# Side-chain changes in a nanobody against UPF0102 protein HEAR0176

The target is UPF0102 protein HEAR0176: MRLPTFLKRPRTARQIVGQMGEDEALRYLQKQGLALIERNFRCKGGEIDLVMQDGDTLVFVEVRKRADKNHGGAAASVTPEKQKRLIVAAHIFLQRYKMPPACRFDVIAIDATEMNWLKNAIES

The starting binder is a nanobody (VHH), numbered sequentially along its chain: QLQLVESGGGLVQAGGSLRLSCTASGSTASMGWFRQGPGKEREFVAVITTSIGMTYYVDSVKGRFTISRDNAKNTLYLQMNSLKSEDTAVYYCAAKDIRSLYDDYWGKGTRVTVSS

Computed backbone of the complex, before any changes:
Amino acid sequence: MRLPTFLKRPRTARQIVGQMGEDEALRYLQKQGLALIERNFRCKGGEIDLVMQDGDTLVFVEVRKRADKNHGGAAASVTPEKQKRLIVAAHIFLQRYKMPPACRFDVIAIDATEMNWLKNAIES
Amino acid sequence: QLQLVESGGGLVQAGGSLRLSCTASGSTASMGWFRQGPGKEREFVAVITTSIGMTYYVDSVKGRFTISRDNAKNTLYLQMNSLKSEDTAVYYCAAKDIRSLYDDYWGKGTRVTVSS
């Protein structure tokens, strides 16, 4: 291992928590049987945190992070602006297919102590 | 076992219009049209995704052709306007089954002939 845990890209405690959210979400989804296709897809007008494959379905995943204490875990909601950007990015991503497969939008909501996977959480 | 039945082909004068239909026997992830002209390879024309509604066209038909879908009837349409002789082809309906990442299904085709 190297190296102090906080080097390579020096981090504060807050930065470490924030960055671990997406990596943990990816590992969680992989343990659930999903395969990674692409991370951090970006295009004009939008972006997708994770593009996963669940059997025959493409899954566009938004990872949301909240640092909190004493908050009830309301189901994570994506703002209309973020939803629009995610949809735009998905439409552009799908153009690589002549006959696009089935797809859905999922949200991974991460609090400091728990992770919620919300299937079909956007536009369904 | 997804089955696709096309209709609407025929003979039309250049500049005219036709509407093709394709009915699917089951749920689809996407549906589209391909065409094969005499002595040519089958080429992509247009596609529409069932749930998101994304459409995409080959450049040569953009602005003249419109793909659409009636979800209640499970039917795909291709409205073809301003037809040209180079649009003469057998038009094939294609679909991706909602449960298949890799398998595409094809209709038997409907012939479109555009005369000068």
């Amino acid at each position: 291992m190297r190296l102090p845990t906080f080097l390579k890209r020096p981090r504060t405690a807050r930065q470490i928590v924030g960055q671990m959210g997406e990596d943990e979400a990816l590992r969680y989804l992989q343990k659930q049987g999903l395969a990674l296709i692409e991370r951090n897809f970006r295009c004009k007008g939008g972006e997708i945190d994770l593009v996963m494959q669940d059997g025959d379905t493409l899954v566009f995943v938004e990872v949301r992070k909240r640092a909190d204490k004493n908050h009830g875990g309301a189901a994570a909601s994506v703002t209309p602006e973020k939803q629009k950007r995610l949809i735009v990015a998905a439409h552009i991503f799908l153009q690589r297919y002549k006959m696009p497969p089935a797809c859905r939008f999922d949200v991974i909501a991460i609090d400091a102590t728990e992770m919620n996977w919300l299937k079909n959480a956007i536009e369904s | 076992q997804l089955q696709l039945v096309e209709s609407g082909g025929g003979l039309v004068q250049a500049g005219g219009s036709l509407r093709l239909s394709c009915t699917a026997s089951g749920s689809t992830a996407s549906m589209g049209w391909f065409r094969q002209g005499p002595g040519k390879e089958r080429e992509f024309v247009a596609v529409i995704t069932t749930s998101i509604g994304m459409t995409y066209y080959v450049d040569s038909v953009k602005g003249r052709f419109t793909i659409s879908r009636d979800n209640a009837k499970n039917t795909l349409y291709l409205q073809m306007n301003s037809l040209k002789s180079e649009d003469t082809a057998v038009y094939y309906c294609a679909a991706k089954d909602i449960r298949s990442l890799y398998d595409d299904y094809w209709g038997k085709g409907t012939r479109v002939t555009v005369s000068s």

Every structure and every gain or loss in binding described here comes from prediction, not from measurement.

1. The first variant makes the change V47W in the starting design, where binder V47 rests against target loop residues M99 and P100. The calculation strongly disfavors it, so the starting design remains the current lead. No reliable bound structure emerges, perhaps because tryptophan's double ring cannot fit a space that suits valine.

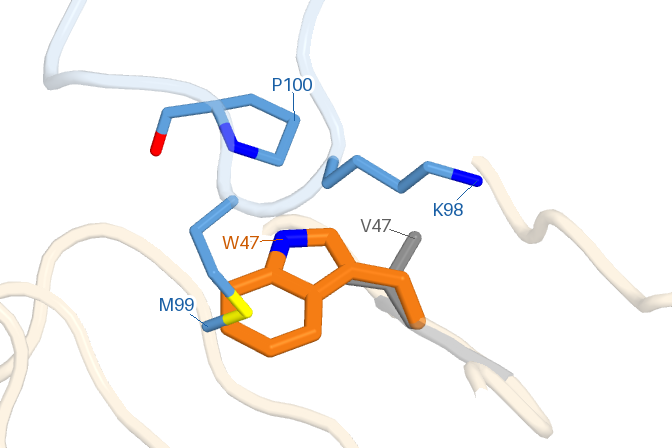
V47W is overlaid on the earlier pose, with the old side chain gray, the new one orange, and target K98, M99 and P100 blue. In every panel, a dashed line is a polar contact in that particular model; only those that persist from model to model count as bonds in the text.

2. In I52N+M54Y, one change replaces an isoleucine lying on target strand residues C103 and F105, and the other a methionine touching H91 in a target helix. The pair is heavily disfavored, and its placement on the target is uncertain. A polar amide is plausibly a poor substitute for isoleucine on a nonpolar patch, although this variant cannot separate the two changes.

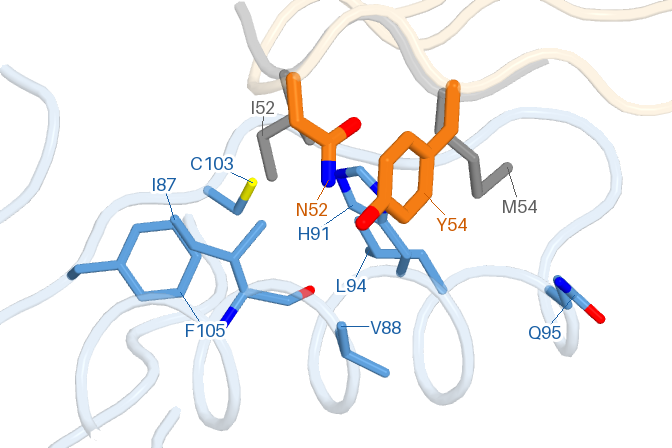
I52N+M54Y is overlaid on the earlier pose near target H91, L94, C103 and F105.

3. S30W+T49W alters two binder residues that contact target P100, with S30 also hydrogen bonding to its backbone. The calculation favors the current lead by a wide margin and finds no convincing complex for the variant. Two tryptophans probably crowd the proline, and the serine hydroxyl is lost as well.

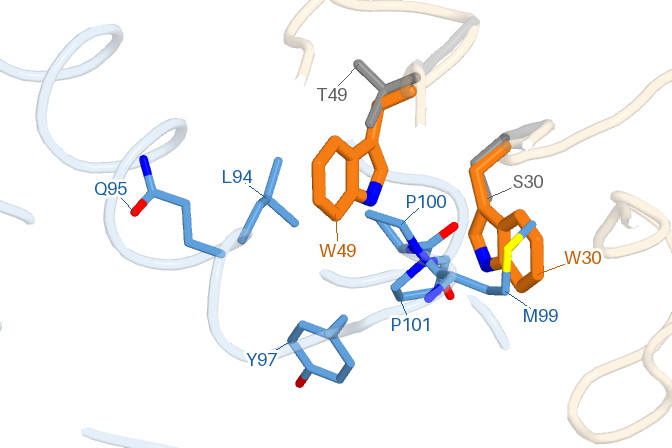
S30W+T49W is superimposed on the earlier pose beside target residues including M99, P100 and P101.

4. S30I changes only the serine that hydrogen bonds to target P100. This too is strongly disfavored, with no dependable geometry to inspect. Binder position 30 is therefore sensitive on its own, possibly because isoleucine adds a bulky branch while leaving the proline's carbonyl without its partner.

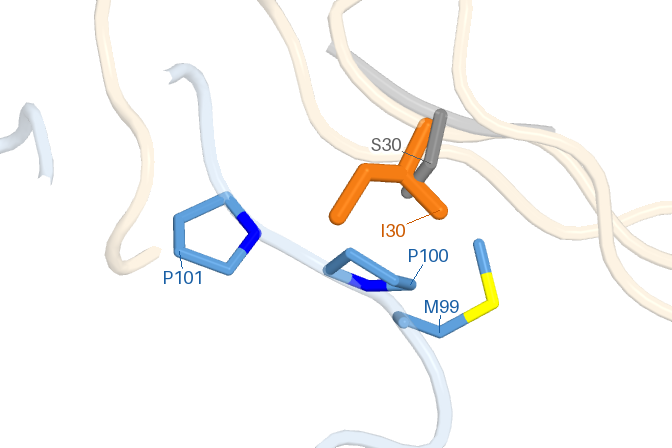
S30I is set on the earlier pose with target M99, P100 and P101.

5. M54L exchanges the binder methionine beside target H91 for leucine. The calculation is essentially indifferent, and the current lead is kept. Leucine touches the same histidine, which suggests that another nonpolar side chain of similar size can do the job.

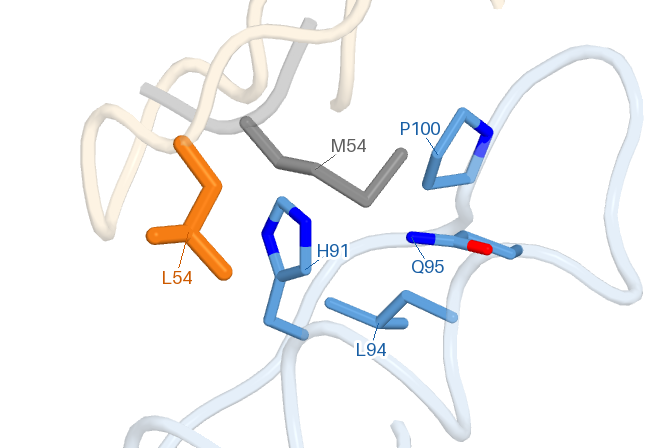
M54L is shown with target H91, L94, Q95 and P100.

6. Binder A94 meets the target's M99 with just a methyl group for a side chain, and A94F adds a phenyl ring to it. The variant is disfavored by a large margin. It cannot be placed on the target with confidence; a likely explanation is that the ring takes up room the methionine needs.

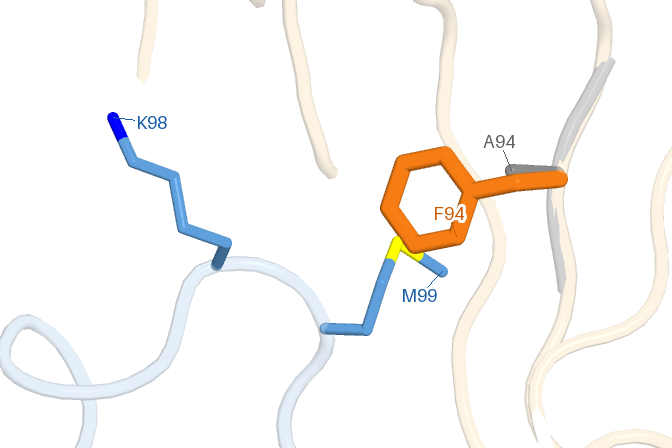
A94F is overlaid on the earlier pose next to target K98 and M99.

7. S30T+I98A adds a methyl group to the serine bonded to target P100 and shortens an isoleucine that only grazes target A102. The calculation strongly disfavors the combination and leaves its binding mode unresolved. Threonine retains a hydroxyl, so its branch may be the difficulty, but the loss of binder I98 could also contribute.

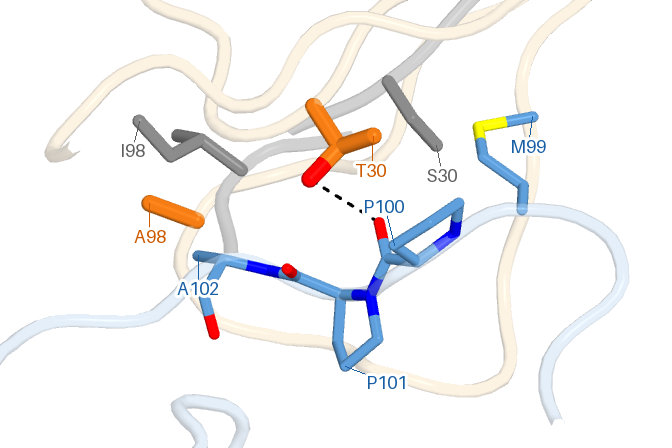
S30T+I98A appears with target M99, P100, P101 and A102.

8. T49V replaces a hydroxyl with a methyl group on binder T49, which sits against target P100. The change is strongly favored by the calculation, and this variant becomes the current lead. Valine keeps the proline contact and also reaches target C103. Because threonine and valine have nearly the same shape, the gain probably comes from polarity: a methyl group can be buried against these nonpolar residues without the cost of stripping water from a hydroxyl.

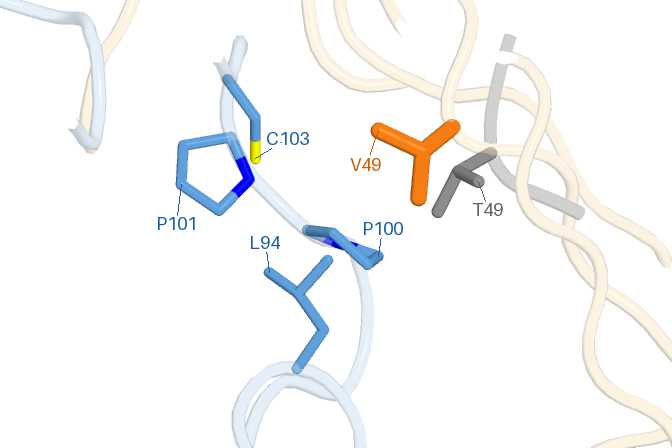
T49V is shown among target L94, P100, P101 and C103.

9. With V49 in place, M54Y+Y56L alters two binder residues facing the target helix. M54 touches target A90 and H91, while Y56 lies along target H91, L94 and Q95 and hydrogen bonds to the H91 backbone. The variant is neither favored nor disfavored, and is not carried forward. The new Y54 contacts target H91, L94 and P100, whereas L56 retains only Q95. Binder I52 gains a backbone hydrogen bond to target H91 and a contact with L94, so gains and losses along the helix may roughly cancel.

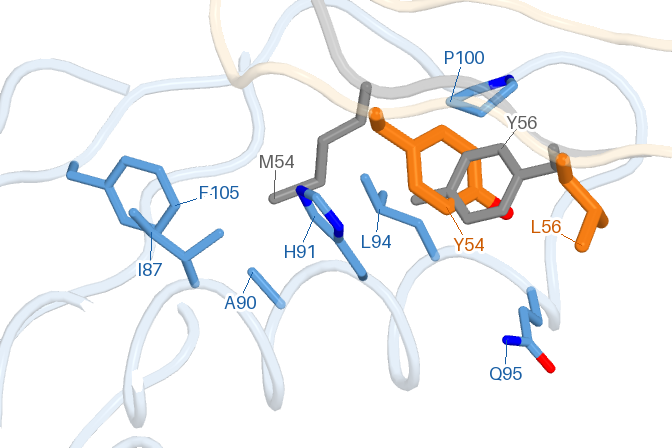
M54Y+Y56L is shown with target residues including A90, H91, L94, Q95 and P100.

10. S30G+Y56F removes two binder hydroxyls, which hydrogen bond to the target backbone at P100 and H91, respectively. Relative to the current lead, it is heavily disfavored. Both bonds disappear: F56 still lies along target H91, L94 and Q95, but G30 hardly reaches target M99 and P100. Glycine gives up packing and adds flexibility, making it the likelier cause, though neither change is tested alone.

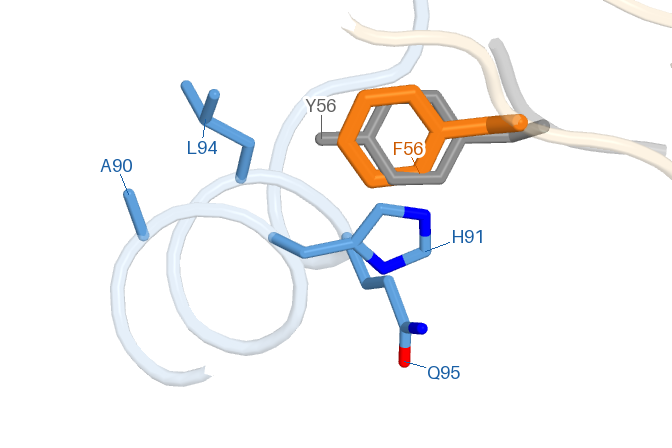
The Y56F change is shown beside target A90, H91, L94 and Q95.

11. A29L enlarges the binder alanine that lies against target P101 and A102. The calculation disfavors it sharply, yielding no trustworthy arrangement of the two proteins. Leucine's branched side chain may fit this stretch of loop poorly, but there are no reliable contacts to confirm that.

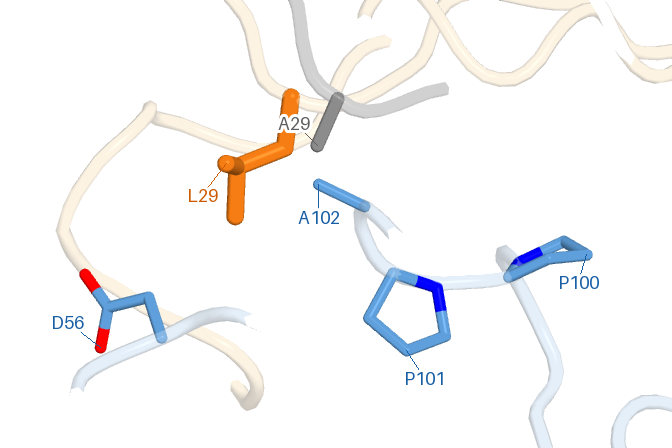
A29L appears with target D56, P100, P101 and A102.

12. A94R puts arginine in place of the binder alanine next to target M99. The current lead is strongly favored over this variant, for which no credible complex is found. Arginine and phenylalanine differ greatly in chemistry yet fare alike here, pointing to size as the shared problem. Burying a charge may add to the cost.

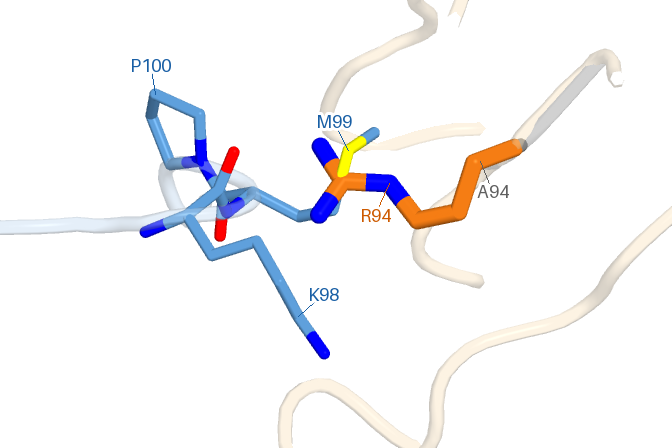
A94R is superimposed on the earlier pose with target K98, M99 and P100.

13. G53N+L101F changes a binder glycine with no consistent target contact and a leucine that touches target D56. The calculation favors the pair, and both join V49 in the current lead. N53 only brushes target S124. F101, however, nestles among target Q53, D56, T57, L58, Y97 and P101, and its backbone hydrogen bonds to D56. Binder K96 also gains a hydrogen bond to the target's M99 backbone. The ring's broad packing appears to outweigh the loss of binder V47's contact with target M99, M54's with target A90, and Y56's hydrogen bond to target H91.

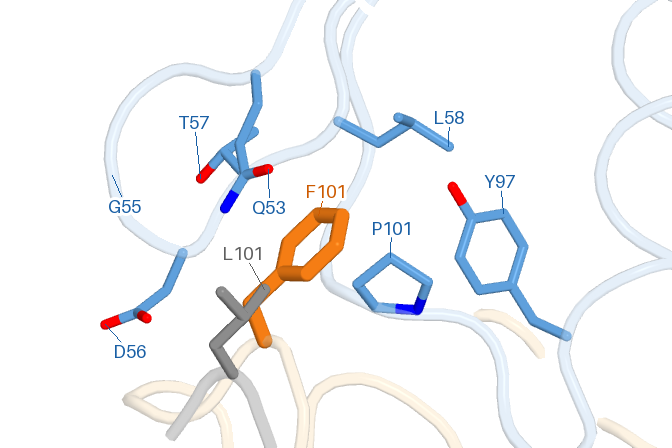
The L101F change is shown with target Q53, G55, D56, T57, L58, Y97 and P101.

14. A94R is now made in the lead carrying N53 and F101, where the alanine still contacts target M99. Once more the change is strongly disfavored, and the bound structure is uncertain. Better packing elsewhere apparently cannot make up for a long, charged side chain at this site.

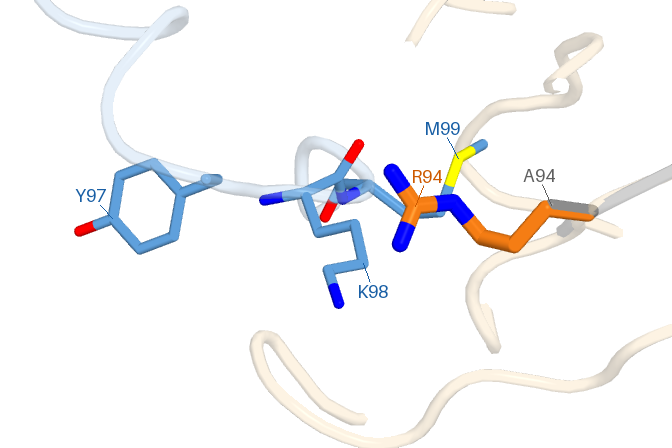
A94R is set on the earlier pose beside target Y97, K98 and M99.

15. F101L keeps binder N53 but returns leucine to the position where phenylalanine contacts target Q53, D56 through L58, Y97 and P101. The calculation disfavors the reversal. Leucine touches only target Q53, and the hydrogen bonds to target D56 and M99 vanish, although binder M54 regains target A90. This single change isolates the value of F101, whose flat ring probably bridges target segments that leucine cannot span.

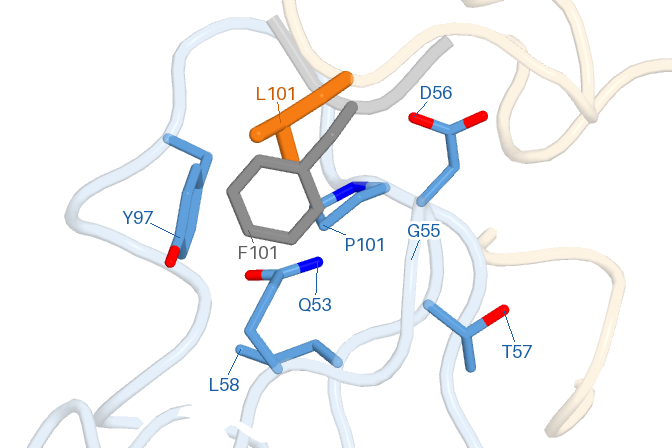
F101L is shown with target Q53, G55, D56, T57, L58, Y97 and P101.

16. A95W+F101I replaces a binder alanine that scarcely meets target M99, together with the phenylalanine seated between target D56, Y97 and their neighbors. This variant is disfavored as well. Despite its size, W95 makes no more of the methionine contact. I101 touches only target D56, and the hydrogen bonds to target D56 and M99 are again lost. The resemblance to the leucine variant suggests that the missing ring accounts for much of the decline.

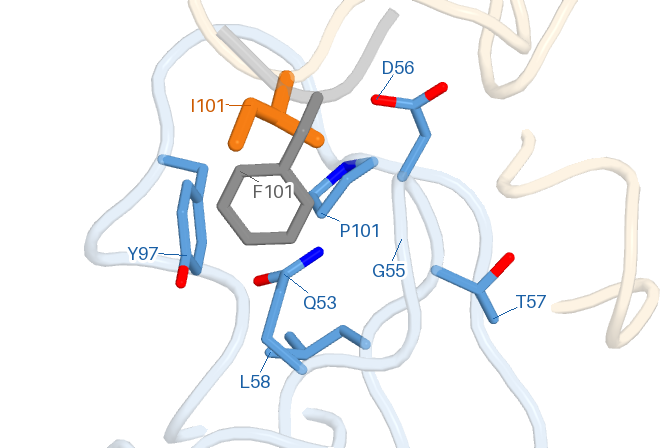
The F101I change appears among target residues including Q53, D56, L58, Y97 and P101.

17. In A29F+D104I, the alanine against target P101 and A102 becomes aromatic, and the aspartate against target M99 becomes nonpolar. The calculation disfavors the pair. Both new residues keep the old contacts, with F29 adding target C103 and I104 adding target K98. Elsewhere, binder V47 regains target M99, and the backbones of binder S51 and I52 hydrogen bond to target S124 and H91. In exchange, binder S51 and K96 lose their bonds to the target backbone at C103 and M99, and binder Y56 leaves target H91. The lost bonds may matter more than the added packing, but such mixed contacts do not settle the cause.

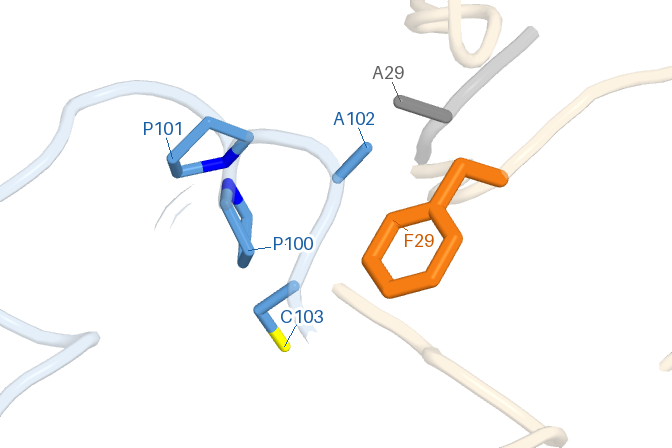
The A29F change is shown with target P100, P101, A102 and C103.

18. Y102F+D104K removes the hydroxyl from a binder tyrosine that skims target Q53 and reverses the charge of the aspartate beside target M99. The variant is strongly disfavored, leaving the current lead in place. The binder shifts on the target: F102 has no lasting contact, and K104 only just reaches target M99. Binder K96 also parts from target P101, and binder F101 from target Y97. A new positive charge near binder K96 and target K98 could drive the shift, though the two changes are not separated.

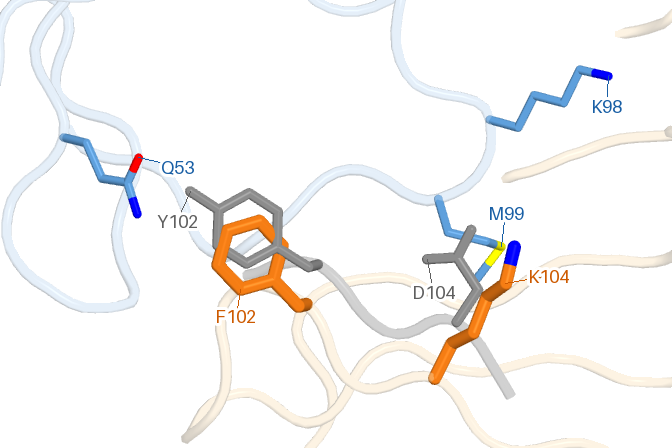
Y102F+D104K is shown with target Q53, K98 and M99.

The best design overall is variant 13, which carries T49V+G53N+L101F and is strongly favored over the start, with a confidently predicted interface. Its sequence is: QLQLVESGGGLVQAGGSLRLSCTASGSTASMGWFRQGPGKEREFVAVIVTSINMTYYVDSVKGRFTISRDNAKNTLYLQMNSLKSEDTAVYYCAAKDIRSFYDDYWGKGTRVTVSS

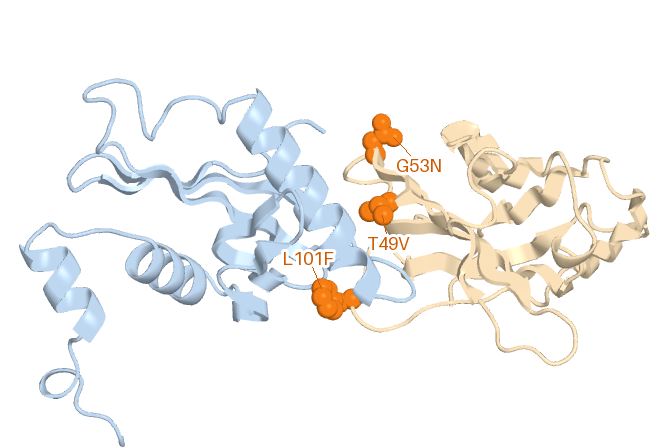
The whole final complex shows the target in pale blue and the binder in pale orange, with side chains that differ from the start as orange spheres.

The predictions favor a binder that fits closely around the target loop from K98 to A102. Binder F34, A94, K96 and D104 surround target M99, with K96 also bonding to its backbone. Binder S30, V47 and V49 meet target P100, A29 covers target P101 and A102, and W106 rests on target K98. Beside this loop, binder S51 and I52 engage the target strand at C103 and F105, while M54 and Y56 cover the target helix around H91.

The clearest preferences are for nonpolar valine over threonine at binder position 49, and for phenylalanine over an aliphatic side chain at 101. N53 accompanies them with no demonstrated benefit of its own. The calculation also prefers compact residues around the loop: alanine at 29 and 94, valine at 47, and a hydrogen-bonding serine at 30. Nonpolar I52 and acidic D104 seem worth keeping, although the evidence for both comes only from paired changes. Position 54 is more permissive, accepting leucine, or tyrosine when accompanied by L56.

What the predictions disfavor is added bulk at the binder positions enclosing target M99 and P100, replacement of S30, loss of the ring at 101 and, more tentatively, new positive charge near target M99.